A phenylalanine, two places along a strand from a glutamate, gives this site its character: an aromatic ring beside a negative charge. The target is a GH32 C-terminal domain-containing protein from Segatella bryantii, possibly just one domain of it, and the binder is a 67-residue minibinder. All structures and outcomes described here are computational predictions, and none has been measured by experiment.

Target sequence: MARDLGTFNYKGETYLRGNSTITLTNGKGEQVVIAYDNKKEELSMDRTKSGITDFSAEFPVVTKSPTYGKIKTLQIFIDKSSIEIFDAEGKMGMTNIVFPTEAYNKVVVKGGKAKIYPLK

Starting binder sequence: SRKEKLAAVLRRQQAASSGPYIRERPLSLEEFRRRHLKILKELVKYAPPEIKEQLEEQIESMEKELQ

Predicted starting complex, target first:
Amino acid sequence: MARDLGTFNYKGETYLRGNSTITLTNGKGEQVVIAYDNKKEELSMDRTKSGITDFSAEFPVVTKSPTYGKIKTLQIFIDKSSIEIFDAEGKMGMTNIVFPTEAYNKVVVKGGKAKIYPLK
Amino acid sequence: SRKEKLAAVLRRQQAASSGPYIRERPLSLEEFRRRHLKILKELVKYAPPEIKEQLEEQIESMEKELQ
């Protein structure tokens, strides 16, 4: 089946000033929350409300990772069912799968700002 | 069972989802992405119908990017 490629892939360049959150949403209230704790040096991705989540008890979880130092800039790649996050200085990455019923079409950043680029 | 195999692959996805990489070597980023792709290909074997098509499309998209 051809999924409409008008469902856009995005690149985000996010500039963090300490504790931050990046929230991806769509018009159906589905969301992914990416949170950075500057003091703990920890990045998390909460996919518990990301879309289709009830097919396995192992899926609606929050992924956490150390950042191996302070994060100032994240590159975020949003595709149909993958979200990839990379520190711009190369400290760490985090990739996850999501199954939204509609493409995420809004990004909210707290504790920073973002530039969003469609990739297609 | 199919459900248990799916759960096991999801636990592997979570364990492999993050880690350090070396940005100055583009092959290290590519290796991170190839690891993710390998897990997606295992997951699709046990994927229930409501996510299978999206997962297949994601695999195709990522294969294109890694060529």
């Amino acid at each position: 089946m051809a999924r409409d490629l008008g469902t856009f892939n995005y690149k985000g360049e996010t500039y963090l000033r300490g504790n931050s959150t990046i929230t991806l949403t769509n018009g159906k209230g589905e969301q992914v929350v990416i949170a950075y704790d500057n003091k703990k040096e920890e990045l998390s991705m909460d996919r518990t409300k990301s879309g289709i989540t009830d097919f396995s008890a192992e899926f609606p979880v929050v992924t956490k990772s150390p950042t191996y130092g302070k994060i100032k800039t994240l590159q975020i790649f949003i595709d149909k069912s993958s979200i990839e996050i990379f520190d711009a200085e190369g400290k760490m990455g985090m990739t996850n799968i999501v199954f939204p019923t509609e493409a995420y079409n809004k990004v909210v950043v707290k504790g920073g700002k973002a530039k969003i680029y469609p990739l297609k | 069972s199919r459900k248990e195999k799916l759960a096991a692959v999801l636990r592997r996805q979570q364990a492999a989802s993050s880690g350090p990489y070396i940005r100055e070597r583009p092959l290290s980023l590519e290796e991170f992405r190839r690891r993710h792709l390998k897990i997606l290909k295992e997951l699709v074997k046990y994927a229930p119908p409501e996510i299978k098509e999206q997962l297949e499309e994601q695999i195709e998209s990522m294969e294109k990017e890694l060529q």

That pair of target residues is F86 and E84, and the binder's second helix lies over them. Its first helix meets target E58 and F59, a short strand runs beside target G93, and its third helix reaches target D79, S81 and F99. Each round mutates the parent sequence, meaning the best design so far, and is judged against it. Mutations come in groups, so an outcome belongs to the whole group.

Round 1 makes Y21→N, in the loop after the binder's strand, and Q58→T, in the third helix, and the calculation strongly favors them. Y21 lay against target F86 and M92, whereas asparagine touches target Y68. Q58 spread its hydrogen bonds across target D79 to S82; threonine rests against D79 and bonds to the side chain and backbone of S81. A short hydroxyl-bearing residue may suit this tight, polar turn. Both mutations enter the parent sequence.

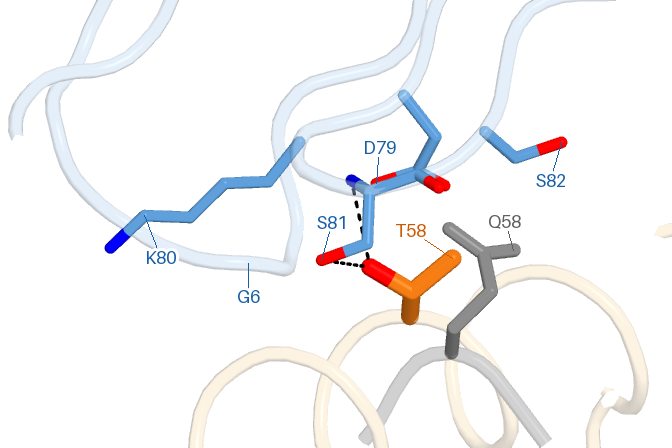
Q58→T near target D79, S81 and S82, with the old side chain gray, the new one orange and target residues blue. In every panel, a dashed line is a polar contact in that particular model; a bond that most other predictions lack is treated as absent in the text.

Round 2 tries R33→A in the second helix and M62→L in the third, which are predicted to be very damaging. R33 lay across target F77 and F86 and formed a salt bridge with E84, while alanine hardly reaches E84. Leucine makes closer contact with target D79 and S82 than methionine did. Arginine offers both a long nonpolar stem and a charged tip, and losing them is the likelier cost.

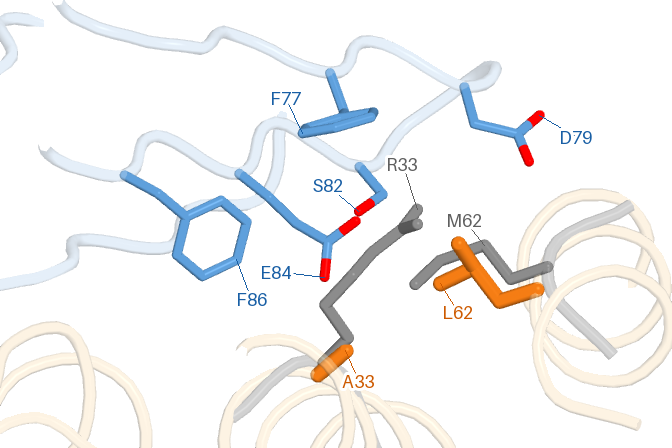
R33→A and M62→L with target F77, D79, S82, E84 and F86.

In round 3, H36→Q in the second helix joins Q54→T and T58→R in the third, and the set is disfavored. Glutamine gives up the hydrogen bonds H36 made to target S82, T95 and N96. T54 still touches target F99 but loses the bonds to S81 and the P100 backbone. R58 gains a salt bridge with target D79 while leaving S81, so a new charge pair apparently cannot cover these losses.

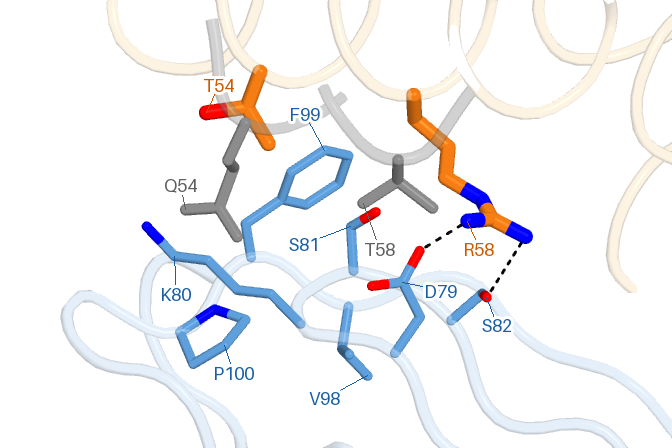
T58→R and Q54→T among target D79, S81, S82, F99 and P100.

Round 4 combines G19→L in the strand, I22→W in the following loop and L29→W in the second helix; these are predicted to be tolerated, with no clear change. L19 makes a backbone hydrogen bond with target G93, which glycine only grazed in the parent sequence. However, W22 loses isoleucine's contact with target K91, and W29 keeps target F86 but not F77. Gains and losses may cancel, and nothing is carried forward.

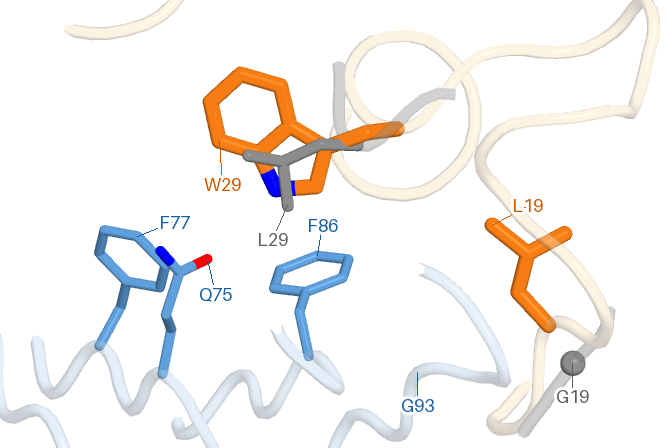
L29→W and G19→L beside target F77, F86 and G93.

Round 5 reverses an earlier mutation with N21→Y and adds I51→M in the loop before the third helix. The calculation disfavors the pair. Tyrosine leaves target Y68 and returns to F86 and M92, while methionine meets the same target I52, F55 and F99 as isoleucine. Elsewhere, binder T58 loses a hydrogen bond to target S81. Tyrosine's broader contact brings no predicted benefit in this combination.

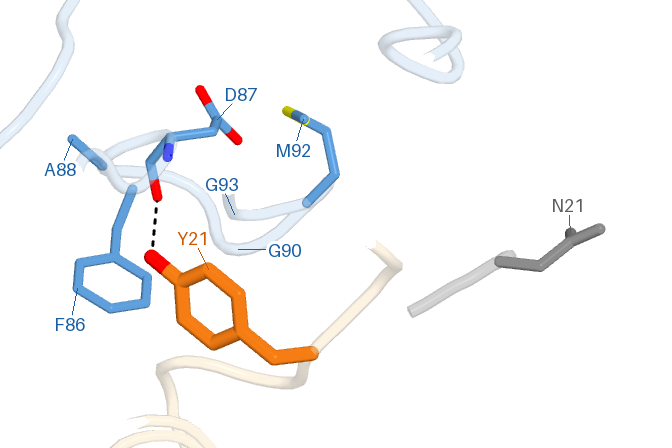
N21→Y near target F86, G90 and M92, with the old binder laid onto the new pose.

For round 6 the mutations are G19→I in the strand and F32→Y in the second helix, and they are predicted to be advantageous. Isoleucine nestles against target G93 and pairs with its backbone, and binder N21 now pairs with the target K91 backbone. Y32 only brushes target F86, where phenylalanine touched F86, G93 and T95. Branched residues such as isoleucine favor extended backbones, so better strand pairing is a plausible explanation. Both join the parent sequence.

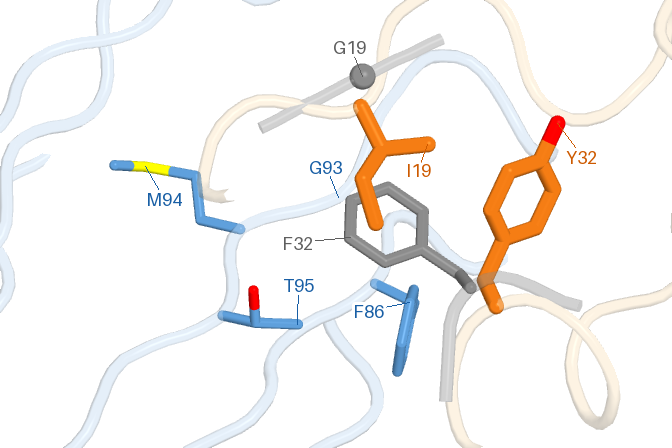
G19→I and F32→Y against target F86, G93 and T95.

L29→I in the second helix and Q54→M in the third make up round 7, which is disfavored by the calculation. Isoleucine keeps leucine's contacts with target F77 and F86. Methionine fills glutamine's place near target K80 and F99, but the hydrogen bonds to S81 and the P100 backbone disappear. This suggests the position needs polar chemistry as well as length.

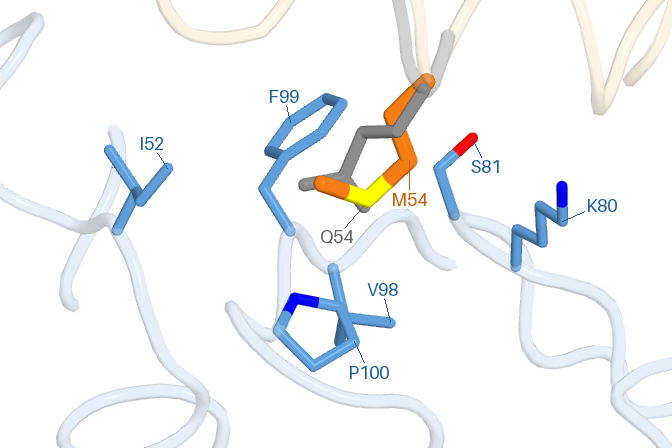
Q54→M near target K80, S81, F99 and P100.

Round 8 pairs L6→K in the first helix with T58→Q in the third and is predicted to be severely damaging. L6 had only skimmed target F55 and S56, while T58 was bonded to target S81. The mutant cannot be placed reliably on the target, so there are no new contacts to explain the result.

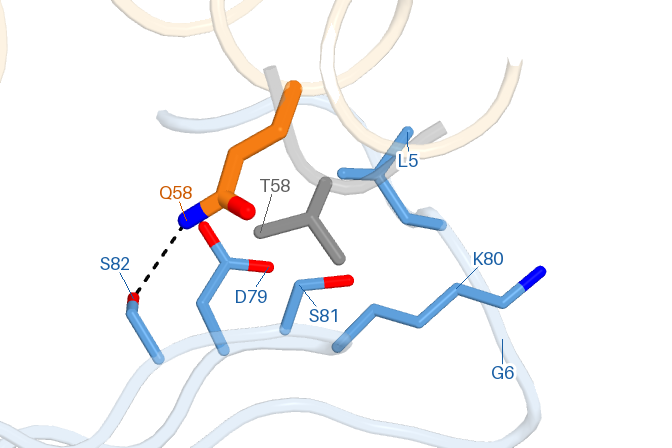
T58→Q with target D79, K80, S81 and S82.

The calculation disfavors round 9, Q14→L in the first helix with R33→V in the second. Leucine trades a hydrogen bond to the target E58 backbone for nonpolar contact with V61. Valine, like alanine before it, falls short of target F77 and F86 and cannot form a salt bridge with E84. Both mutations remove a polar interaction, and either could contribute.

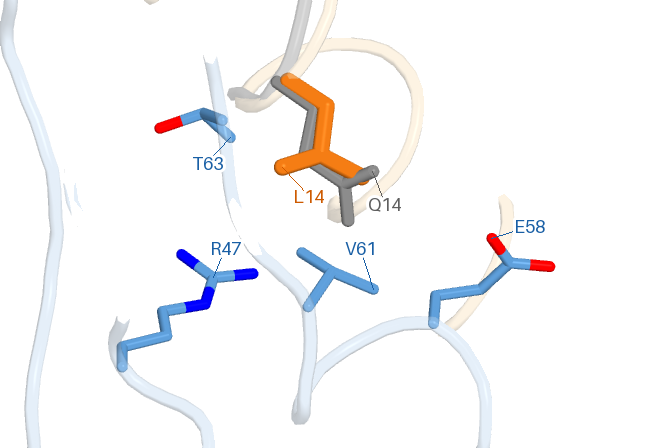
Q14→L among target R47, E58, V61 and T63.

Round 10 places L55→F and M62→R in the third helix, a strongly disfavored combination. Phenylalanine keeps leucine's contact with target F99 and adds I97. Arginine forms salt bridges with target D79 and E84, which methionine scarcely reached. These look like gains, but binder H36 loses its bond to target S82, and binder R23 its backbone pairing with target G90. The larger side chains may disturb the surrounding fit.

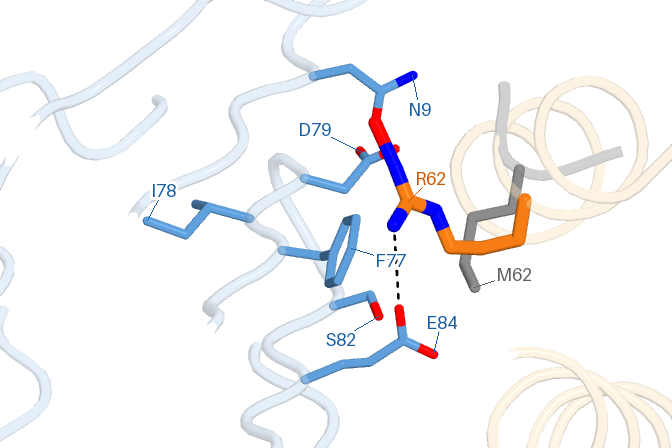
M62→R beside target D79, S82 and E84.

In round 11, S17→I at the end of the first helix and H36→W in the second are predicted to do substantial damage. Isoleucine touches target T63 and M94 but loses serine's backbone pairing with T95, and binder I19 comes away from target G93. Tryptophan covers target T95 to I97 without histidine's hydrogen bonds to S82 and N96. Added bulk seems to pry the paired backbones apart.

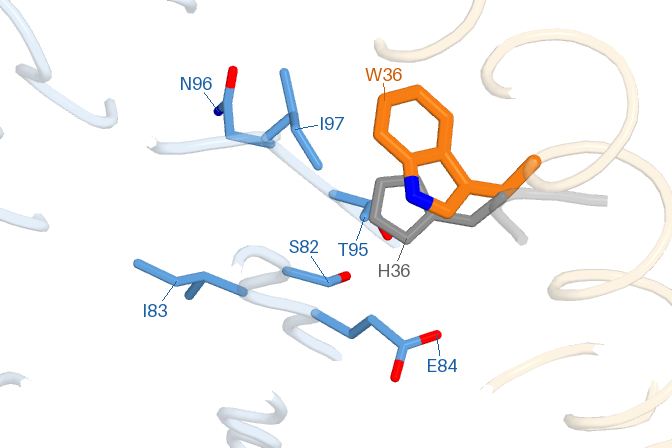
H36→W with target S82, E84, T95, N96 and I97.

Round 12 shortens two side chains, with Q13→N in the first helix and R23→Q in the loop after the strand, and is heavily disfavored. Q13 bonded to target R47 and N96; asparagine, one carbon shorter, is left at the edge of contact. Q23 escapes arginine's proximity to the positive target K91, yet loses the backbone pairing with G90 and all steady contact. Reach probably matters at one or both positions.

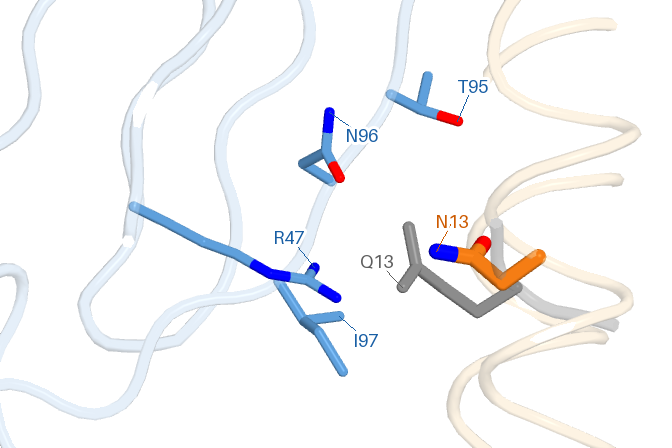
Q13→N near target R47, N96 and I97.

Round 13 introduces R33→I in the second helix and Q54→Y in the third, and the predicted damage is large. Isoleucine has no lasting contact with the target, so the E84 salt bridge goes again. Tyrosine leans on target K80, F99 and P100 but makes none of glutamine's hydrogen bonds. Neither residue appears able to replace a long, flexible side chain with a polar tip.

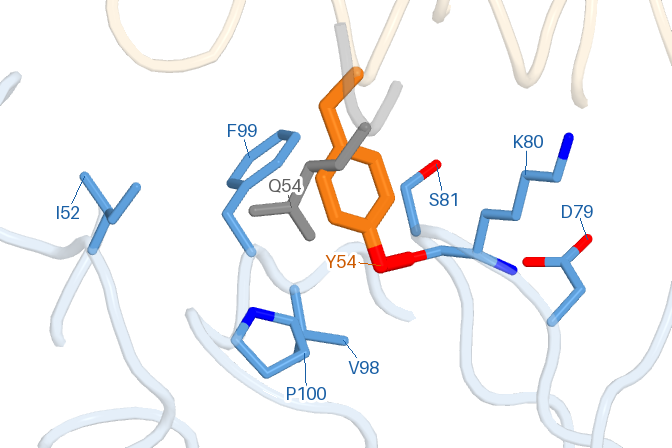
Q54→Y near target K80, S81, F99 and P100.

Round 14 brings S17→A in the first helix, P26→G in the loop and L29→I in the second helix, and the calculation favors them. Alanine keeps the backbone pairing with target T95, position 26 stays out of steady contact, and isoleucine still meets target F77 and F86. Binder Q14 moves from the target E58 backbone to bond with R47 and T63. The mutated residues' own contacts do not explain the gain, though L29→I also appeared in round 7, which points to Q54→M as the cost there. All three enter the parent sequence.

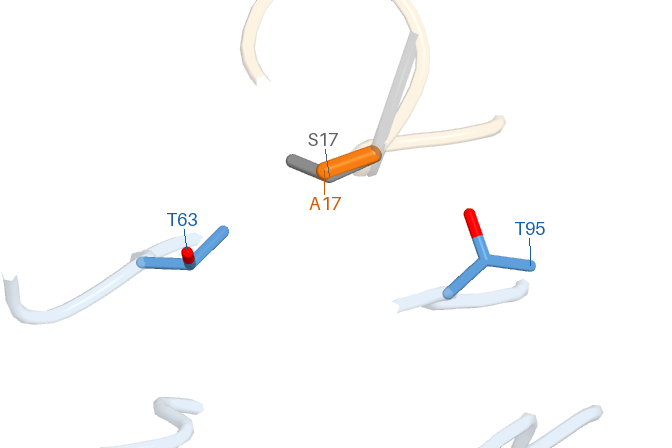
S17→A beside target T63 and T95.

With I19→H in the strand and T58→Y in the third helix, round 15 is predicted to be damaging. Histidine keeps the pairing with target G93 and adds a hydrogen bond to T95. Tyrosine bonds to target S82 in place of S81, and binder R33 slips off target F77 and F86. As with arginine at position 58, a large residue forfeits threonine's S81 bonds, which may outweigh the additions.

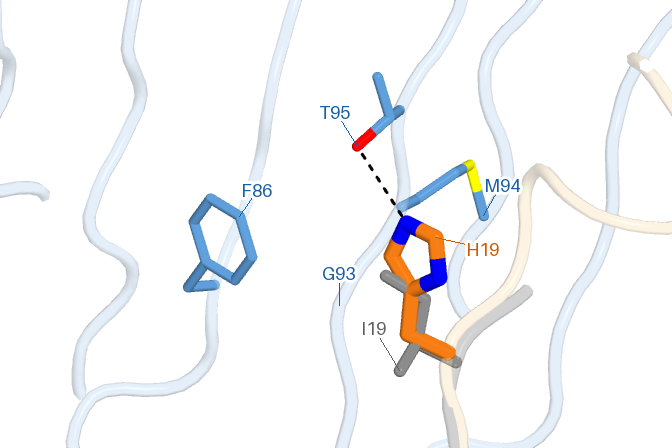
I19→H alongside target G93, M94 and T95.

Round 16, H36→P in the second helix with I51→L in the loop beyond it, is strongly disfavored. Leucine preserves the contacts with target I52, F55 and F99. Proline still touches target E84 and T95 but loses the bonds to S82 and N96. It also lacks the backbone NH that a helix needs, making it the more likely cause.

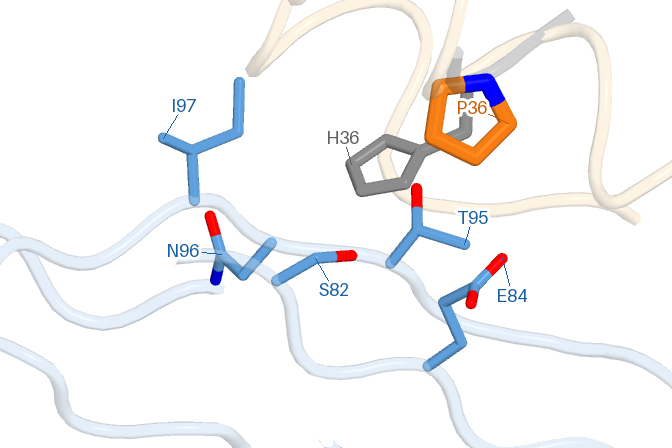
H36→P with target S82, E84, T95 and N96.

Round 17 makes I19→T in the strand and I22→V in the next loop, and the calculation disfavors them. The backbone pairings with target G93 and G90 survive. However, threonine no longer presses against G93, and valine keeps target M92 but misses F86. Isoleucine's extra nonpolar surface seems to count at one or both positions.

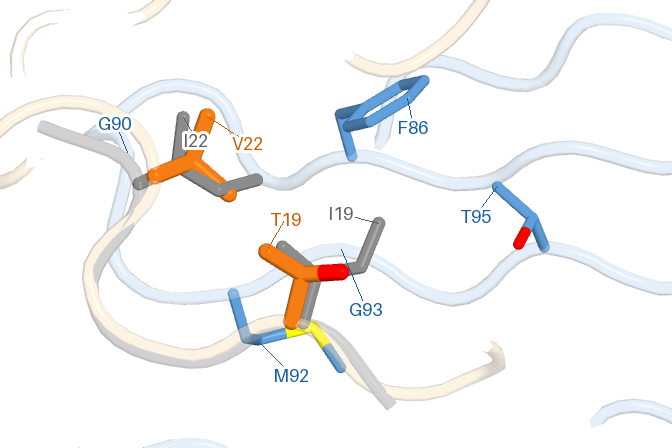
I22→V and I19→T near target F86, G90, M92 and G93.

In round 18, A17→S, H36→R and Q54→K, one in each helix, are predicted to be highly damaging. Serine keeps the pairing with target T95. Arginine retains histidine's bonds to target S82 and N96 and adds a salt bridge with E84. Lysine still bonds to the target P100 backbone but loses a hydrogen bond to S81, and binder Q14 lets go of target R47 and T63. So much is preserved that the contacts only partly explain the size of the drop.

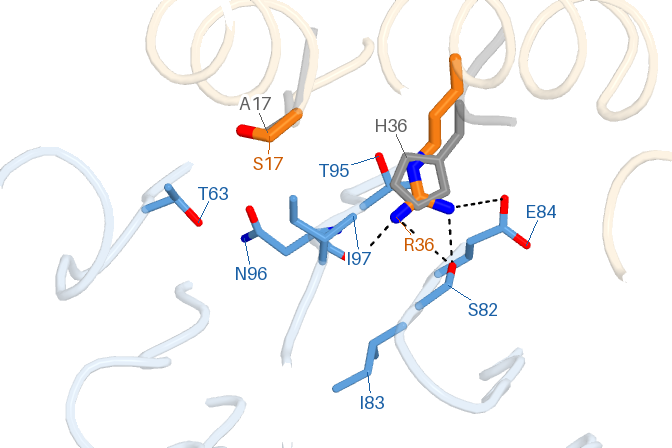
H36→R and A17→S with target T63, S82, E84, T95 and N96.

The best design overall is the parent sequence from round 14, carrying S17→A, G19→I, Y21→N, P26→G, L29→I, F32→Y and Q58→T. The calculation favors it strongly over the start and models its interface with confidence.

Final binder sequence: SRKEKLAAVLRRQQAAASIPNIRERGLSIEEYRRRHLKILKELVKYAPPEIKEQLEETIESMEKELQ

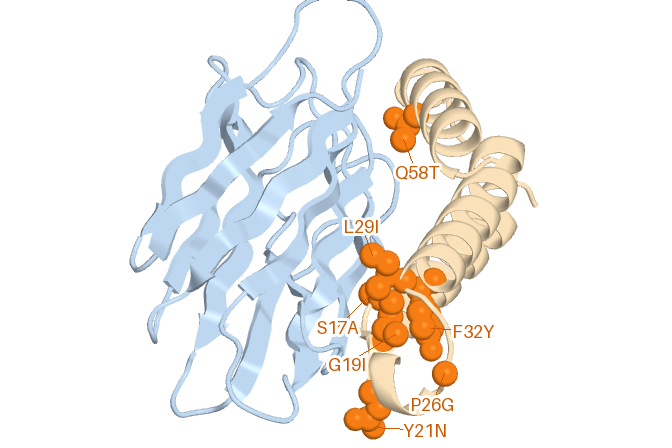
The final complex, with the target pale blue, the binder pale orange and side chains that differ from the start as orange spheres.

For this target, the predictions favor a binder that pairs its backbone with the stretch from target G90 to T95, using a small residue at binder position 17, asparagine at 21, isoleucines at 19 and 22, and arginine at 23. They favor aliphatic contact with target F77 and F86 from position 29, and an arginine at 33 that lies over both rings and reaches E84. Polar partners are best met at the right length: binder Q13 and Q14 for target R47, H36 for target S82 and N96, and Q54 and T58 for target S81. Nonpolar residues at binder positions 10, 51 and 55 cover target F59, F55 and F99 between them.

Although no mutation is tested alone, the predictions consistently disfavor designs that shorten binder R33, replace H36 or Q54, or enlarge T58. Avoid trading well-placed hydrogen bonds for bulk, and do not count on extra positive charge near target D79 and E84: every design that adds a salt bridge there is predicted to fare worse.